Fitting a minibinder to a LytTR-type domain

The surface this binder covers has two parts: an exposed strand edge and, beside it, a helix face rich in leucine and methionine. It belongs to a bacterial HTH LytTR-type domain-containing protein.

The target sequence is MWVLQRNREREVLIQTGDTVVKIPVSQILYIEKSKNYLEYHTRDQVYRIRGTIADVEDAFRKEGFSKCISGCLVNLKYVTKASKDTVWLSDITLPISRQRRNGFKEDLMRYMGGGY

The starting minibinder, 73 residues long, is VSSEPRATRRVKVILDGRVRTRTVEAPEGEYNVPPDHFLVAKEPVKVEGDDRLYQALAYRDENGEVVVILRPA

Predicted starting complex, target first:
């Protein structure tokens, strides 16, 4: 997986069989592991590509994503509310594991510019 | 058209890594932050004496006081 920035918007290149799909990073709401696949959830559709969260985690952290549970990365741009164990992307809810509570909180605050 | 009345309130803000007290104008519900919650303002907020609009995240600090982190929109 590569993040490309050519003009003004970074994109993820996803190979699906013989086709390469370009997904603007800004359109991805969250990424969820499903067996041997990652599901890239956008408003309009879900893209499936082989991989693991570990394969992409560092790249997406640089793009403003944070892991809420071991199998899920959330685009902090879309967070509307968070509690100690739940994060909301408008009408979508995702859990926050106990192990990620402090780290997710700090990532959200840093994204907004309030980190130390 | 706004669906919620806007209110002004002097709150602790974090902007550019600095902590200050400023008057912020935002929809009234944006100040009702439960403990251990983070609320992201639905609309950009205005700050007294500043022409810029800000994205805002609100939470309660260790003393229970509302803090607002501001990011230029």
């Amino acid at each position: 997986m590569w993040v490309l920035q050519r003009n003004r918007e970074r994109e993820v290149l996803i190979q699906t069989g013989d086709t390469v799909v370009k997904i603007p990073v800004s359109q991805i709401l969250y990424i969820e592991k499903s067996k041997n696949y990652l599901e890239y959830h956008t408003r309009d559709q879900v893209y499936r590509i082989r991989g693991t969260i570990a394969d992409v985690e560092d790249a997406f952290r640089k793009e403003g994503f944070s892991k809420c549970i071991s199998g899920c990365l959330v685009n902090l741009k879309y967070v509307t509310k968070a509690s100690k164990d739940t994060v909301w992307l408008s009408d979508i809810t995702l859990p926050i594991s106990r192990q990620r509570r402090n780290g997710f909180k700090e990532d959200l605050m840093r994204y907004m510019g309030g980190g130390y | 058209v706004s669906s919620e009345p806007r209110a002004t309130r002097r709150v602790k803000v974090i902007l550019d890594g600095r902590v200050r007290t400023r008057t912020v104008e935002a929809p009234e519900g944006e100040y009702n932050v439960p403990p251990d919650h983070f609320l992201v303002a639905k609309e950009p907020v205005k700050v007294e004496g500043d022409d810029r609009l800000y994205q805002a995240l609100a939470y309660r600090d260790e003393n229970g006081e509302v803090v607002v982190i501001l990011r230029p929109a």

Residues numbered 79 and above are the target's, and all lower ones here are the binder's. The binder's F38 and V40 form backbone hydrogen bonds with the target strand, while F38, L57, Y59, I69 and R71 meet the helix. All structures and binding outcomes here are computed, not measured. Each trial applies one or more swaps to the baseline, the best design so far.

Would you expect F38N, L39A and I69L to destabilise the complex? Yes, it is likely much less stable. In the baseline, F38 packs against the target's A82, K105, L108 and M109, L39 against K81, and I69 against M109 and M112. The variant has no reliable pose, so its contacts are unknown. Small, polar asparagine seems a poor substitute in a greasy site, though any of the swaps could contribute.

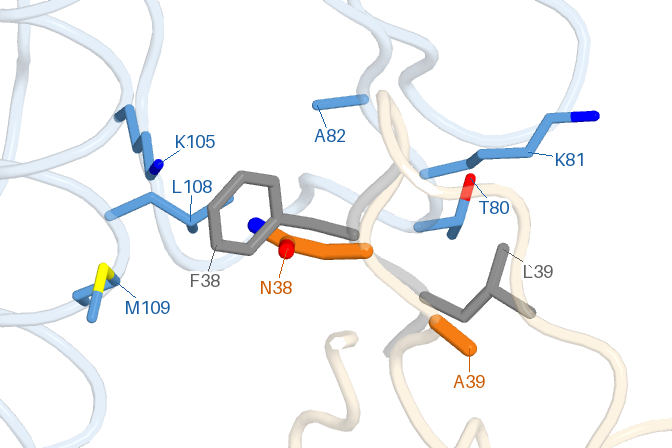
F38N and L39A on the baseline pose near target K81, A82, L108 and M109, with old side chains gray, new ones orange and target residues blue. Each close-up shows one of several predicted models, with close polar atoms joined by dashes; a bond that most other predictions lack is treated as absent in the text.

How does predicted affinity change with F38Y, A56Y and R71K? It falls, and the pose becomes uncertain. Tyrosine adds a hydroxyl at 38 and bulk at 56, where alanine only grazes the target's M112. Lysine may not reproduce R71's hydrogen bond to the Y111 backbone.

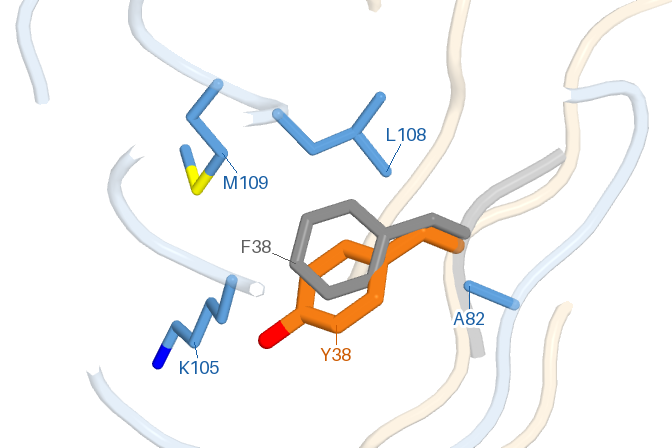
F38Y beside target A82, K105, L108 and M109.

Can I order D36Y, Q55I and R71K without worrying about losing binding? No, binding likely drops. D36 and Q55 only brush the target, whereas R71 lies against Y111 and M112. That makes R71K a suspect again, but it is never tried alone, and no dependable pose emerges.

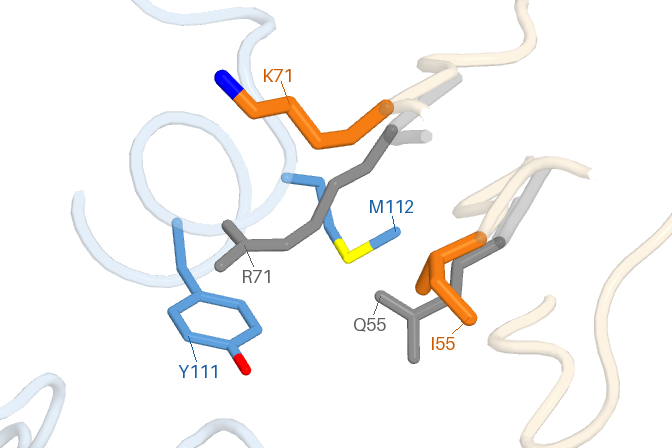
R71K and Q55I on the baseline pose, near target Y111 and M112.

What is the predicted binding consequence of L57H? Decline, and a steep one. L57 nestles against the target's L108 and M112, while the histidine variant cannot be placed with confidence. A polar ring probably suits these oily neighbours badly.

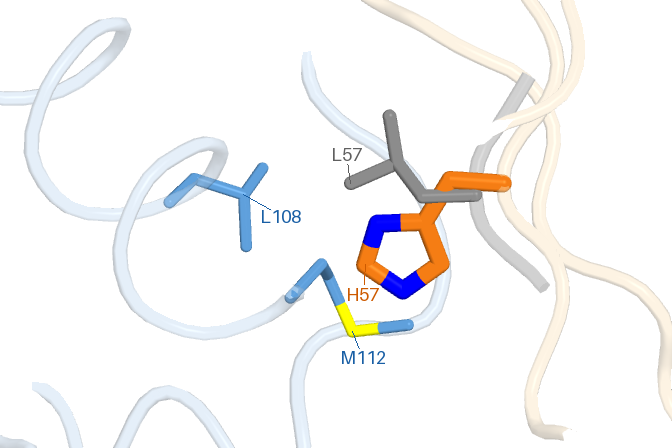
L57H on the baseline pose, near target L108 and M112.

How would you characterise binding with L39D and L57F? It is predicted to be severely impaired, with no trustworthy pose. Aspartate might seem a natural partner for the target's K81, but it gives up leucine's nonpolar surface. Phenylalanine keeps 57 hydrophobic, yet may be too bulky beside L108 and M112.

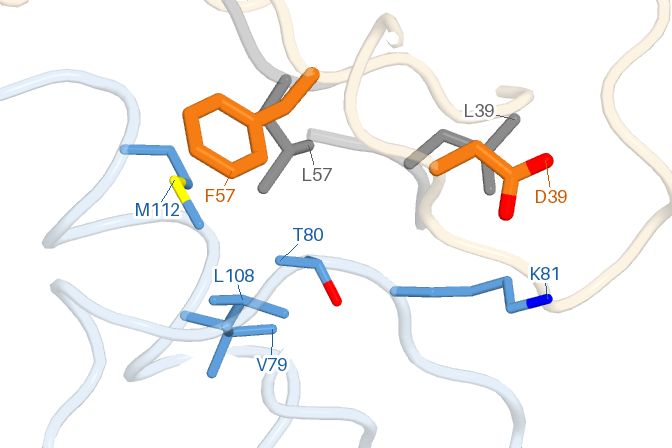
L57F and L39D near target K81, L108 and M112.

Would you expect F38M and D51S to destabilise the complex? No, it is likely far more stable, and this becomes the baseline. M38 keeps the backbone hydrogen bond to the target's A82 and the packing against K105, L108 and M109, though it no longer packs against A82. A flexible chain may settle against the helix better than a rigid ring. Position 51 makes no lasting contact either way, so F38M is the likelier cause, although it is not isolated.

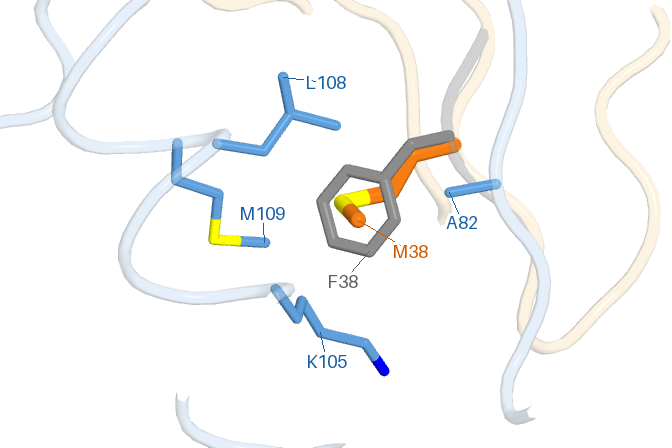
F38M beside target A82, K105, L108 and M109.

What happens to predicted affinity with D36H and R71M? It falls sharply, leaving the pose in doubt. In this baseline, D36 makes a backbone hydrogen bond with the target's K84, which a new side chain could disturb indirectly. Methionine is suited to touching M112, but cannot donate R71's hydrogen bond to Y111.

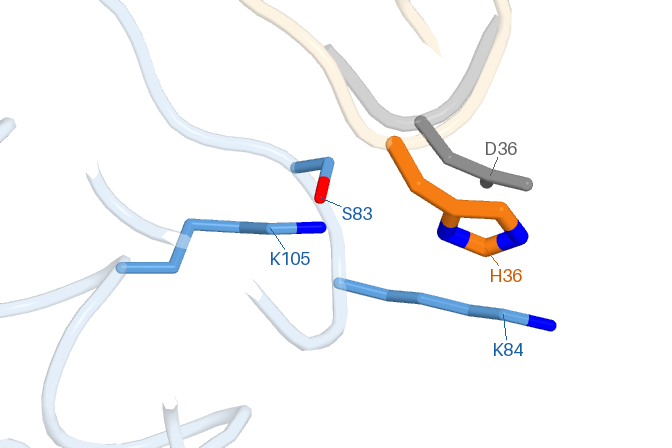
D36H on the baseline pose, near target S83, K84 and K105.

Is it safe to order H37D, A56I and Y59I? No, binding likely drops a long way. H37 rests on the target's K81 and S83, Y59 on M109, and A56 skims M112. Losing both rings may strip away packing, but without a credible pose this remains a guess.

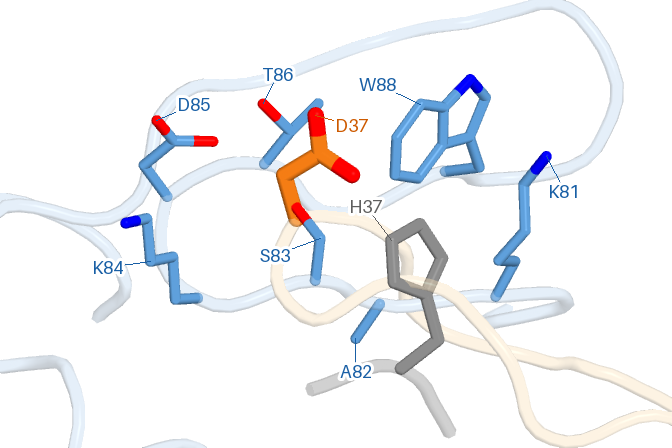
H37D on the baseline pose, near target K81, S83 and D85.

What verdict sums up the prediction for I14V, L57F and Y59S? Collapse, with no convincing pose. I14 has no regular target contact, but L57 now touches L108, M109 and M112, and Y59 covers M109. Phenylalanine may crowd the helix while serine leaves part of it bare.

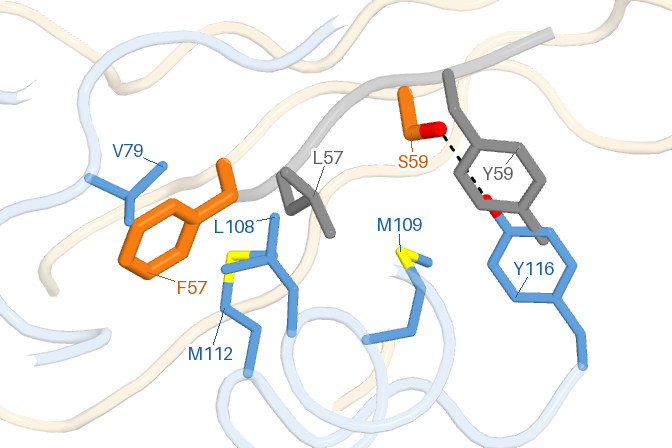
L57F and Y59S near target L108, M109 and M112.

How does binding fare with R20V? It is predicted to be about unchanged, so the baseline stays. Neither arginine nor valine holds a contact with the target, which fits the neutral result.

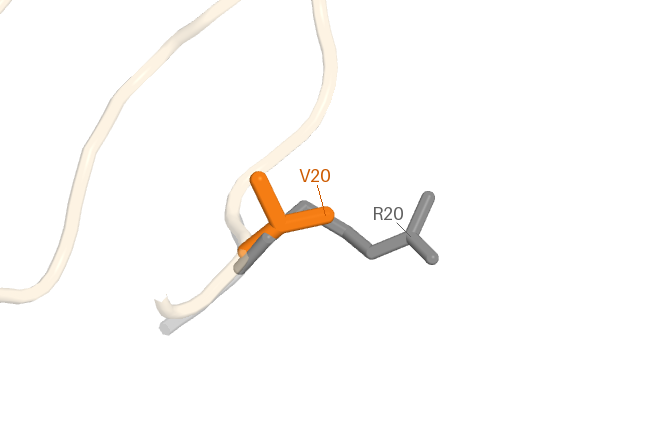
R20V, with no target residue close enough to draw.

Should D36E and L70F destabilise the complex? Yes, the prediction is a large loss of stability and an unreliable pose. Glutamate keeps the charge but lengthens a residue whose backbone bonds to the target's K84. L70 hardly reaches M112, so a bigger ring might instead disturb the binder's own packing.

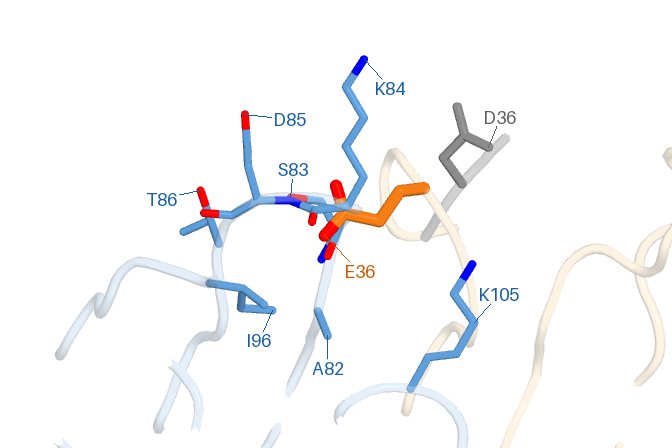
D36E on the baseline pose, near target S83, K84 and K105.

Which way does predicted affinity move with V68L? It rises, and the swap joins the baseline. Neither side chain engages the target steadily, so contacts do not explain the gain. Leucine might help support the strand carrying the binder's I69 and R71.

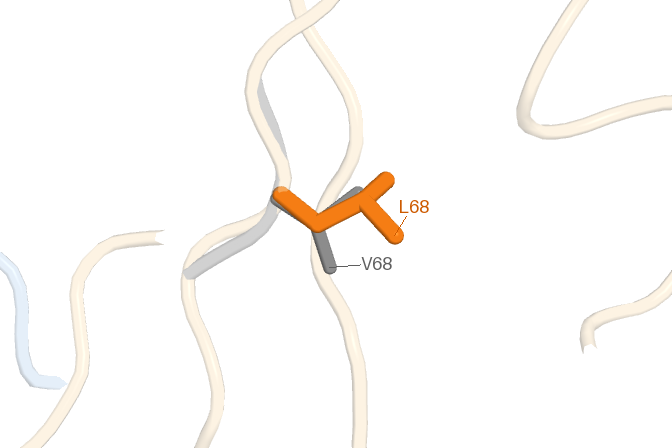
V68L, with no target residue within drawing range.

Can I order A56E and count on keeping binding? No, binding likely falls steeply. Alanine just grazes the target's M112, and with glutamate the pose is unresolved. A longer, charged side chain may fit poorly near the hydrophobic patch or upset the binder's fold.

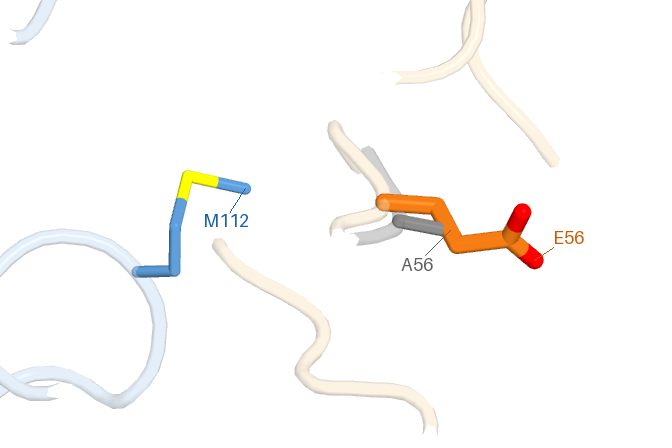
A56E near target M112.

What is expected of binding with I14S, D36N and V40T? Decline, by a wide margin and with no firm pose. I14 makes no lasting contact, and D36 now only brushes the target. V40 packs against T80 and pairs with its backbone. Threonine has a similar shape but adds polarity there, while serine at 14 could weaken the fold.

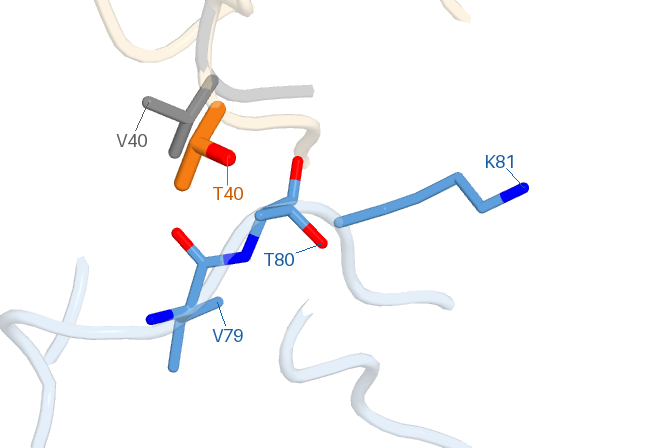
V40T on the baseline pose, near target V79, T80 and K81.

How would you describe binding with P5R, G29A and K42P? It is predicted to improve, and all three enter the baseline. None of these positions keeps a target contact before or after, so the interface offers no explanation. Alanine in a helix and proline in a loop can stiffen a fold, but the swaps' effects cannot be separated.

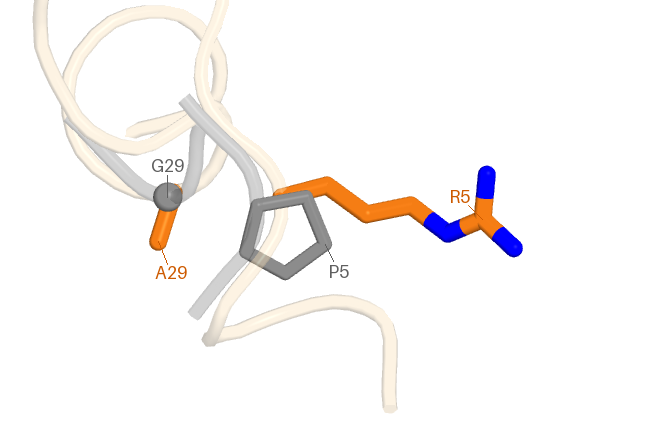
P5R and G29A, with no target residue near enough to show.

Would you expect L39Q, Y59M and I69T to destabilise the complex? Yes, it is likely far less stable. Q39 still meets the target's K81 and M59 still meets M109, but T69 keeps only M112, and the binder's M38 also loses M109. A new hydrogen bond from the binder's G17 backbone to Y116 apparently fails to offset the thinner packing.

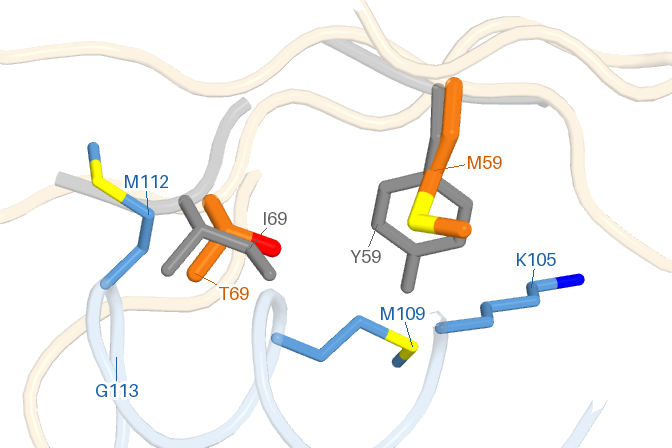
I69T and Y59M near target K105, M109 and M112.

The best design overall carries P5R, G29A, F38M, K42P, D51S and V68L. It is predicted to bind far better than the start, with a confidently modelled interface.

Its sequence is VSSERRATRRVKVILDGRVRTRTVEAPEAEYNVPPDHMLVAPEPVKVEGDSRLYQALAYRDENGEVVLILRPA

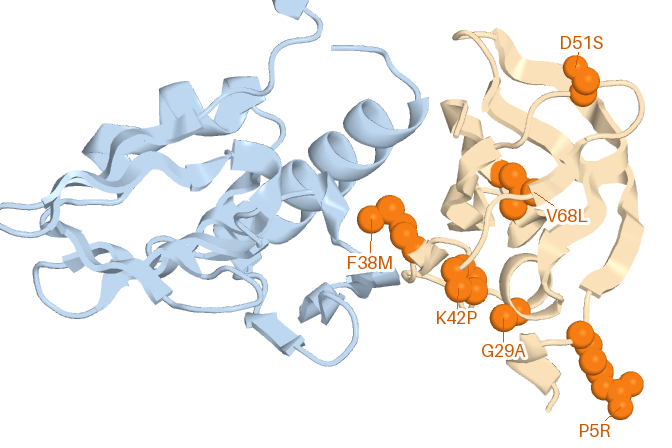
The final complex, with the target pale blue, the binder pale orange and changed side chains as orange spheres.

The predictions favor a binder that pairs with the target's strand and covers its helix with hydrophobic side chains. At the strand, binder positions 38 and 40 supply backbone hydrogen bonds to A82 and T80, with valine at 40, and H37 and L39 packing against S83 and K81. At the helix, the favored set is methionine at 38, leucine at 57, tyrosine at 59 and isoleucine at 69, together covering L108, M109 and M112. Arginine at 71 adds a hydrogen bond to the Y111 backbone.

The clearest things to avoid, each predicted to be costly on its own, are histidine at 57 and glutamate at 56. Phenylalanine at 57, polar residues at 38 or 69, and replacements for D36 or R71 also accompany predicted losses, though only in combination with other swaps.